The target was the PTS EIIB type-4 domain of the mannose-specific EIIAB component from Escherichia coli O157:H7. The site ran from an exposed, partly hydrophobic helix, across neighbouring strands, to a patch rich in lysine and arginine.

Target sequence: GPNDYMVIGLARIDDRLIHGQVATRWTKETNVSRIIVVSDEVAADTVRKTLLTQVAPPGVTAHVVDVAKMIRVYNNPKYAGERVMLLFTNPTDVERLVEGGVKITSVNVGGMAFRQGKTQVNNAVSVDEKDIEAFKKLNARGIELEVRKVSTDPKLKMMDLISK

Starting minibinder, 66 residues: DEELKKRLQEANSPEFLEFLEKLAEEMKKEFGPDEEDEGGFSKWEDPGNPYFKKFMKKLKEYLDSQ

Predicted complex (target, then binder):
């Protein structure tokens, strides 16, 4: 039934994770009770994950989990029906979660910082070959991939930015 | 405190990160290893848990001293 699983109010890639007014605006507009950072890298970093859980907007509980744990939590009836935001640092982790059975119909790409080895495709988004492969897999599943920093920005299509 | 959370989100100096590492070690000694709730989330992520409250208190004290 409709309450068998968590409700994914937003799935967002933002390598800054929980930051400033961006987090506050998105939580208000999506009406989520939890922000769940899904990242093997961050989950293994005790300092970073602890700090992230302390900085959630008012009225929102923050969690940090790796992909495997997110699949278990998603399937656990304890949290069925709760409306959540998922935050990722990269599209590979999104694809891993979707492959594990978590239902995501749309992914917001909010920010992916430039680093050596990446190609900048607009002001906020840089990708490498691994990122492109993951975006292609998500797109092939029919998942919307849209680029916005804040909800009031016009949506850009991620696939347009990397189709060249 | 919204101002406190904003400062925490922006803080990334080497000195602050060293403070966090020491704090995390002290908290682990006091509260033991991280444990999961029935649903799979860490108990330390619950705002009502003494661990969460003490960690936040220590963060505030540090930032107030800067």
């Amino acid at each position: 039934g409709p309450n068998d699983y968590m409700v994914i109010g937003l799935a967002r890639i933002d390598d800054r994770l929980i930051h400033g007014q961006v987090a506050t605006r998105w939580t208000k507009e999506t009406n989520v009770s939890r922000i769940i950072v899904v990242s093997d890298e961050v989950a293994a970093d005790t300092v970073r994950k602890t700090l992230l859980t302390q900085v959630a907007p008012p009225g929102v509980t923050a969690h940090v989990v790796d992909v495997a744990k997110m699949i278990r939590v998603y399937n656990n009836p304890k949290y069925a029906g709760e409306r959540v935001m998922l935050l990722f640092t990269n599209p590979t982790d999104v694809e891993r979660l979707v492959e594990g059975g978590v239902k995501i119909t749309s992914v917001n790409v909010g920010g992916m910082a430039f680093r050596q080895g990446k190609t900048q495709v607009n002001n906020a988004v840089s990708v490498d070959e691994k990122d492109i492969e993951a975006f292609k897999k998500l797109n092939a599943r029919g998942i919307e991939l849209e680029v916005r920093k804040v909800s009031t920005d016009p949506k850009l299509k991620m696939m347009d930015l990397i189709s060249k | 405190d919204e101002e406190l959370k904003k400062r925490l989100q922006e803080a990334n100096s080497p000195e602050f990160l060293e403070f966090l590492e020491k704090l995390a070690e002290e908290m682990k000694k006091e509260f033991g290893p991280d444990e999961e709730d029935e649903g799979g989330f860490s108990k330390w992520e619950d705002p009502g848990n003494p661990y969460f409250k003490k960690f936040m208190k220590k963060l505030k004290e540090y930032l107030d001293s800067q």

All structures and binding outcomes here were computed predictions, and none was measured in an assay.

In the starting model, binder helices 1 and 2 lay against target V47, L51 and V55, while helix 3 gathered around target Q54. The long binder loop between helices 2 and 3 covered target H63 and reached the basic patch at K69 and R72. Each mutant was built on and compared with the best design so far, called the parent.

## Mutant 1: Q9M+G39D

Carrying Q9M+G39D, the predicted complex appeared far less stable than the parent's. In binder helix 1, Q9 had hydrogen-bonded to the backbone of target G20 and V55. Methionine rested against target I18, H19 and G20 but lacked the amide for those bonds. In the loop, binder D39 gained a salt bridge to target R72 as binder E36 lost its own. Binder F16 also left target L51. The missing glutamine bonds were a plausible cause, though the changes were not separated.

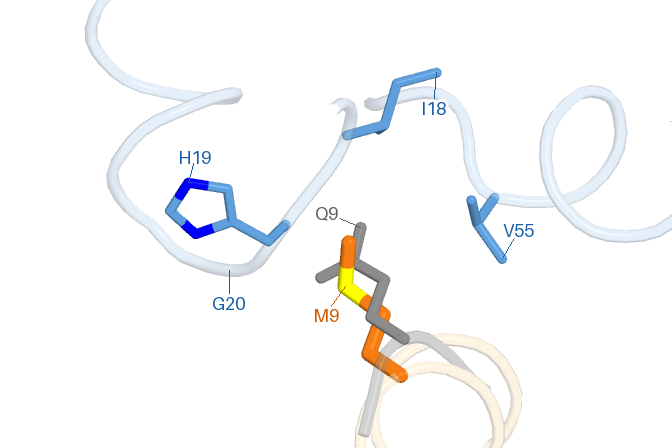
Q9M beside target I18, H19, G20 and V55, with the old side chain gray, the new one orange and target residues blue. Throughout, dashed lines are the polar contacts of just the one model drawn; the text counts only contacts that most of the models share.

## Mutant 2: L17F+M56S

When introduced into the binder, L17F+M56S slightly improved predicted binding. In helix 2, L17 had made no steady contact, and F17 only grazed target V47 and L51. In helix 3, M56 had leaned on target Q54 with a backbone hydrogen bond, whereas serine bonded to it through its small polar side chain. Either change could have helped, and both were carried forward.

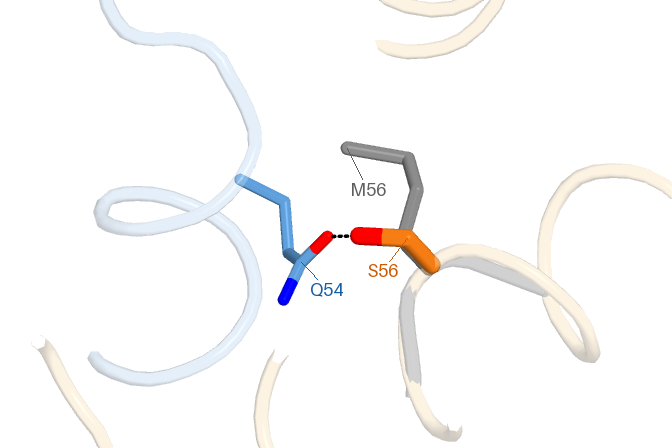
M56S beside target Q54.

## Mutant 3: G39Y+Y51H

G39Y+Y51H pushed predicted binding downward. Binder G39 had hardly met the target, and tyrosine now lay against target N76, K78 and Y79. However, binder E38 lost its bonds to target N76 and K78, and binder E36 its salt bridge to target R72. Position 51 in helix 3 only skimmed target T50 with either residue. The bulky ring may have unsettled the acidic loop, although Y51H could also have contributed.

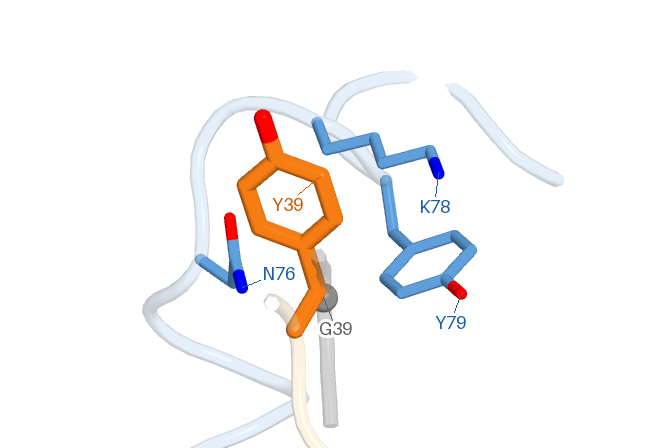
G39Y beside target N76, K78 and Y79.

## Mutant 4: E45Y

With E45Y, the binder was predicted to hold the target more loosely. In the binder loop, E45 had touched target T53 and hydrogen-bonded to target H63 and the backbone of V64. Tyrosine kept only the T53 contact, and bonds shifted around binder residues 37 to 39. The ring apparently could not replace a carboxylate as a hydrogen-bond acceptor along this strand.

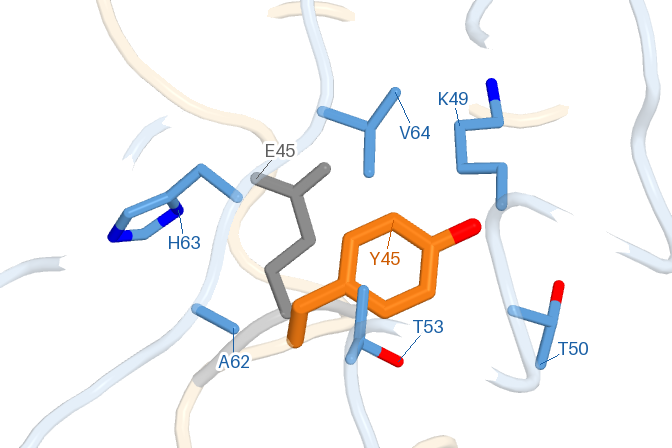
E45Y among target residues including T53, H63 and V64.

## Mutant 5: L4F

In terms of predicted binding, L4F left the binder on par with the parent. Neither side chain at this helix 1 position touched the target steadily, so the larger hydrophobic surface probably had nothing to bury against. Minor contact shifts elsewhere brought no net benefit, and the change was not kept.

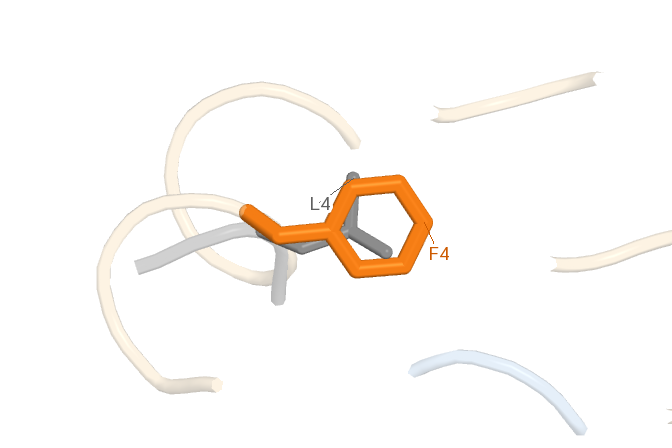
L4F, with no target residue close enough to be drawn.

## Mutant 6: G39D+E45D

The modelled complex carrying G39D+E45D appeared about as stable as the parent's. Binder D39 again took over the salt bridge to target R72 from binder E36. The shorter D45 still hydrogen-bonded to target H63 but no longer reached T53 or V64. Neither change was kept, but the tolerance of G39D here pointed to Q9M as the likelier liability in mutant 1.

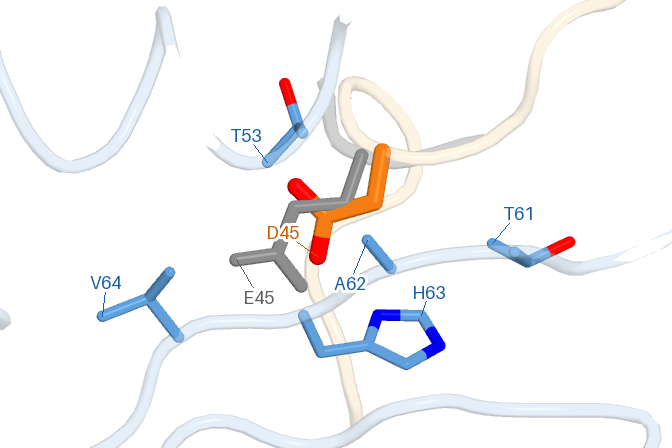
E45D beside target T53, T61, A62, H63 and V64.

## Mutant 7: G39I

Introduced alone, G39I impaired predicted binding. Isoleucine made hydrophobic contact with target V73 and Y79, which glycine had only brushed, but binder D37 and F41 both lost their hold on Y79. As with tyrosine, a bulky residue at this loop position seemed to gain contacts at its neighbours' expense. The smaller aspartate had at least offered a charge suited to the basic patch.

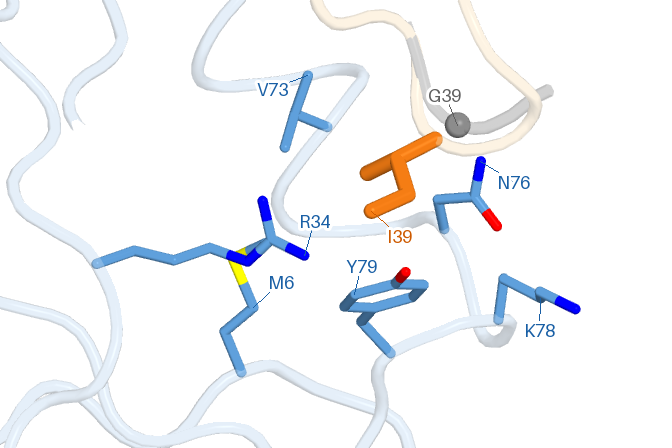
G39I among target residues including V73, N76, K78 and Y79.

## Mutant 8: L8M+F41H

L8M+F41H drove predicted binding sharply downward. In helix 1, L8 had rested on target L51 and V55. In the loop, F41 had filled a largely hydrophobic pocket formed by target M6, I36, H63, V65, V73 and Y79. The mutant could not be placed reliably on the target, so its contacts were unknown. A smaller, more polar histidine would be expected to suit that pocket poorly, but L8M may have shared the blame.

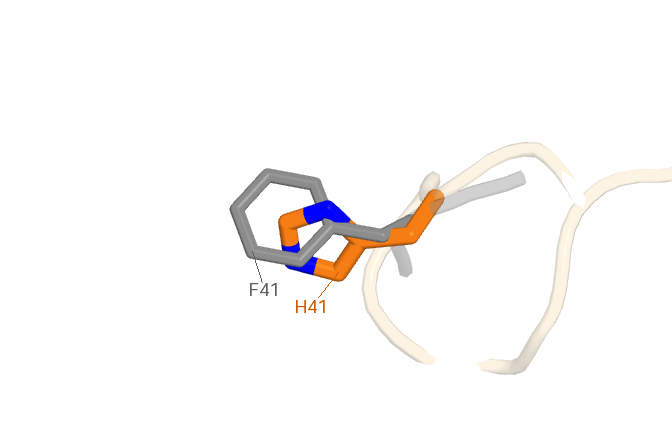
F41H, with the old binder laid onto the new pose and no target residue close enough to be drawn.

## Mutant 9: F17W+S56T

As for F17W+S56T, the mutant was predicted to bind much like the parent. Tryptophan in helix 2 settled against target V47 and L51, which phenylalanine had only grazed. Threonine in helix 3 retained a hydroxyl and the hydrogen bond to target Q54, while binder E38 lost its salt bridge to target K78. The added hydrophobic contact came with no net gain, and the parent stayed.

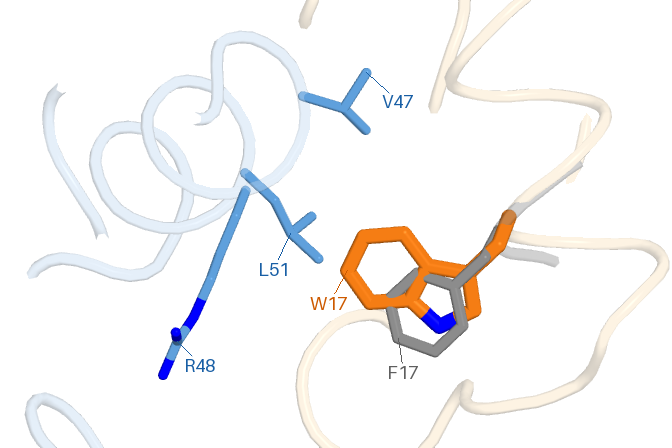
F17W beside target V47, R48 and L51.

## Mutant 10: E45D

In computed binding, E45D alone put the binder level with the parent and was not kept. Aspartate gave up target T53 and V64 but preserved the hydrogen bond to H63, while the nearby acidic binder residues exchanged partners. Set against E45Y, this suggested that a carboxylate reaching target H63 mattered more than side-chain length.

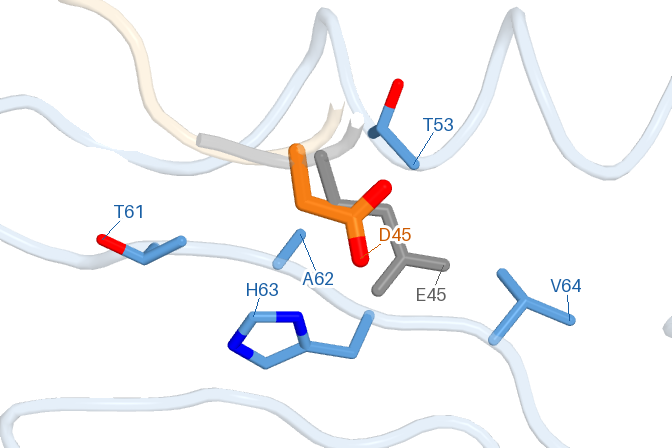
E45D with target T53, T61, A62, H63 and V64.

## Mutant 11: F55V

Carrying F55V, the predicted complex appeared more stable than the parent's. In helix 3, binder F55 had lain against target T50 and Q54, and valine kept only Q54. The contacts did not explain the gain, although a compact side chain may have fitted more easily against this polar stretch of the target helix. This mutant became the parent.

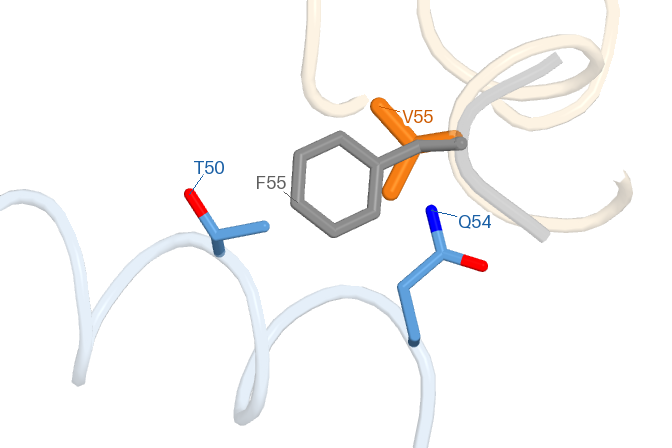
F55V in the binder beside target T50 and Q54.

## Mutant 12: K5Y+L20I

Added to the new parent, K5Y+L20I slightly improved predicted binding. In helix 1, K5 had touched target V55 and A56 and hydrogen-bonded to the A56 backbone. Tyrosine lost that bond but extended over target P57 and P58, and proline rings often pair well with aromatics. In helix 2, L20 had contacted only target V47 in the parent, whereas isoleucine also reached T50 and L51. Binder L8 gained contact with target Q54, and binder F17 with target V47. Broader coverage may have helped, and both changes were carried forward.

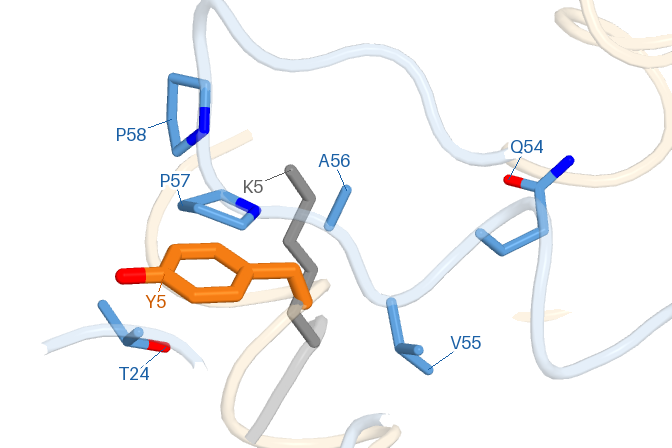
K5Y beside target T24, Q54, V55, A56, P57 and P58.

## Mutant 13: L4F+I20L

L4F+I20L left predicted binding essentially where it was. Binder F4 came only to the fringe of target Q54. Leucine, restored at binder position 20, kept target V47 and L51 but lost T50. Since L4F had been neutral earlier, either aliphatic residue seemed adequate at position 20. The parent was retained.

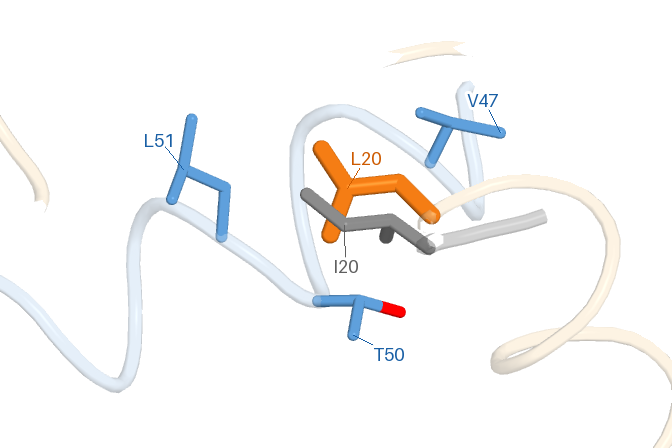
I20L beside target V47, T50 and L51.

## Mutant 14: Y5K+E45D

With Y5K+E45D, the binder was expected to hold the target about as tightly as the parent did. Lysine lost the contacts with target P57 and P58 but recovered its bond to the A56 backbone, and binder D45 again held target H63. Position 5 apparently could trade aromatic contact for a hydrogen bond at little cost. Neither change was kept.

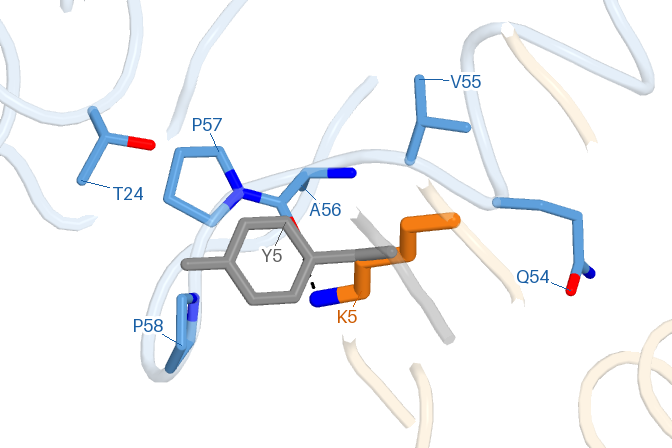
Y5K beside target T24, Q54, V55, A56, P57 and P58.

## Mutant 15: S56Q

For predicted binding, S56Q made the binder comparable to the parent. The longer glutamine in helix 3 lost serine's hydrogen bond to target Q54 and made only glancing contact. That bond therefore seemed dispensable, although new contacts from the binder loop to target K69 and R72 may have compensated. Serine stayed.

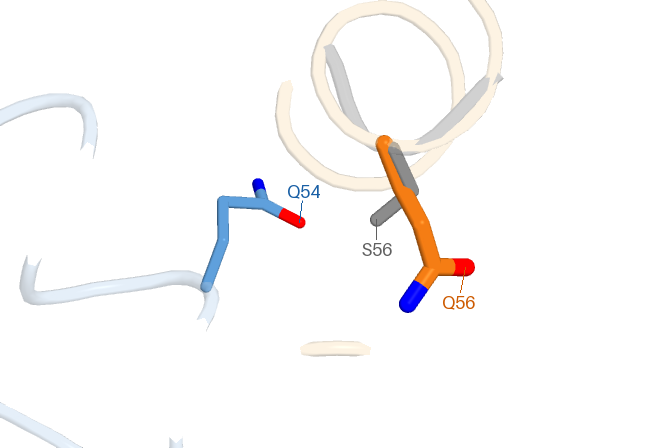
S56Q beside target Q54.

## Mutant 16: Y5K+P47F

The computed complex carrying Y5K+P47F appeared far less stable than the parent's. Binder Y5 had covered target V55 through P58, and binder P47, in the loop, had sat against target T61. No dependable binding arrangement emerged, so new contacts could not be read. Because Y5K had been tolerated in mutant 14, suspicion fell on P47F, which may have removed a backbone restraint or added more bulk than the site could take.

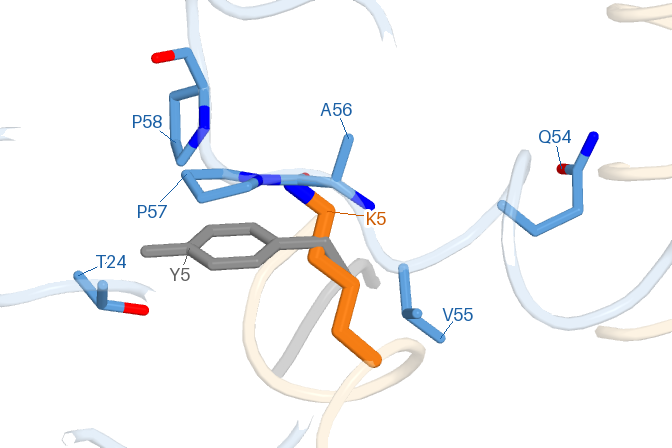
Y5K with target T24 and Q54 through P58.

## Mutant 17: Y5L+P47N

Y5L+P47N moved predicted binding downward. Binder L5 kept target V55 and A56 but offered neither tyrosine's reach to the prolines nor lysine's hydrogen bond. Binder N47 scarcely met target T61. Helix 1 also loosened, with L8 leaving target L51 and Q54, and Q9 no longer resting on target V55. Either change could have been responsible, though the result again fitted a role for proline in shaping the loop.

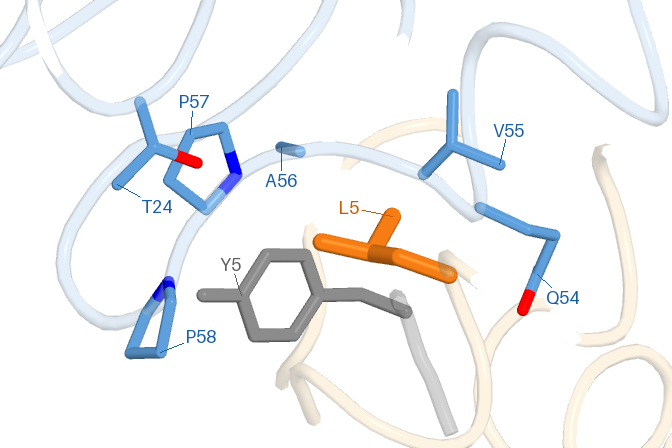
Y5L beside target T24, Q54, V55, A56, P57 and P58.

## The best design and what the target favored

Mutant 12 was the best overall, with predicted binding far better than the start and a confidently modelled interface. Relative to the start, it carried K5Y+L17F+L20I+F55V+M56S.

Final sequence: DEELYKRLQEANSPEFFEFIEKLAEEMKKEFGPDEEDEGGFSKWEDPGNPYFKKVSKKLKEYLDSQ

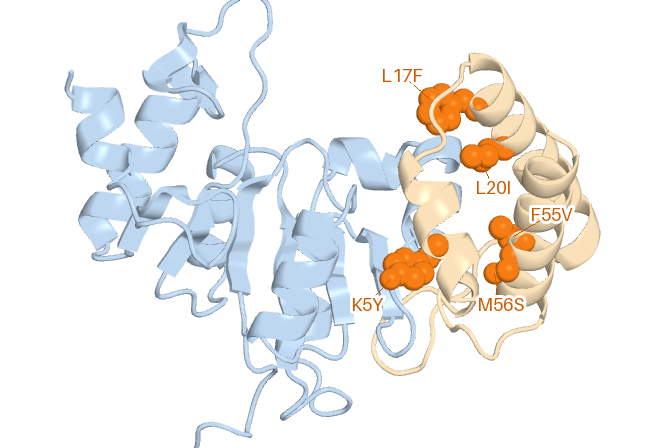
The final complex, with the target pale blue, the binder pale orange and side chains that differ from the start as orange spheres.

In the binder loop, the predictions favored phenylalanine at 41 for the hydrophobic pocket, an acid of either length at 45 for target H63, and proline at 47 beside target T61. In helix 1, they favored glutamine at 9 for bonding to the target backbone. The evidence for positions 9, 41 and 47 came only from paired changes. Acidic binder residues 36 to 38 faced the basic patch, with glycine or aspartate tolerated at 39.

Along the target helix, the favored design placed hydrophobic binder residues 8, 16, 17 and 20 over target V47 and L51. Valine was preferred to phenylalanine at binder position 55, the only gain traced to a single change. Tyrosine or lysine served at binder position 5, and serine, threonine or glutamine at 56. The predictions argued against bulky residues at 39 and tyrosine at 45 and, less directly, against replacing binder Q9, F41 or P47.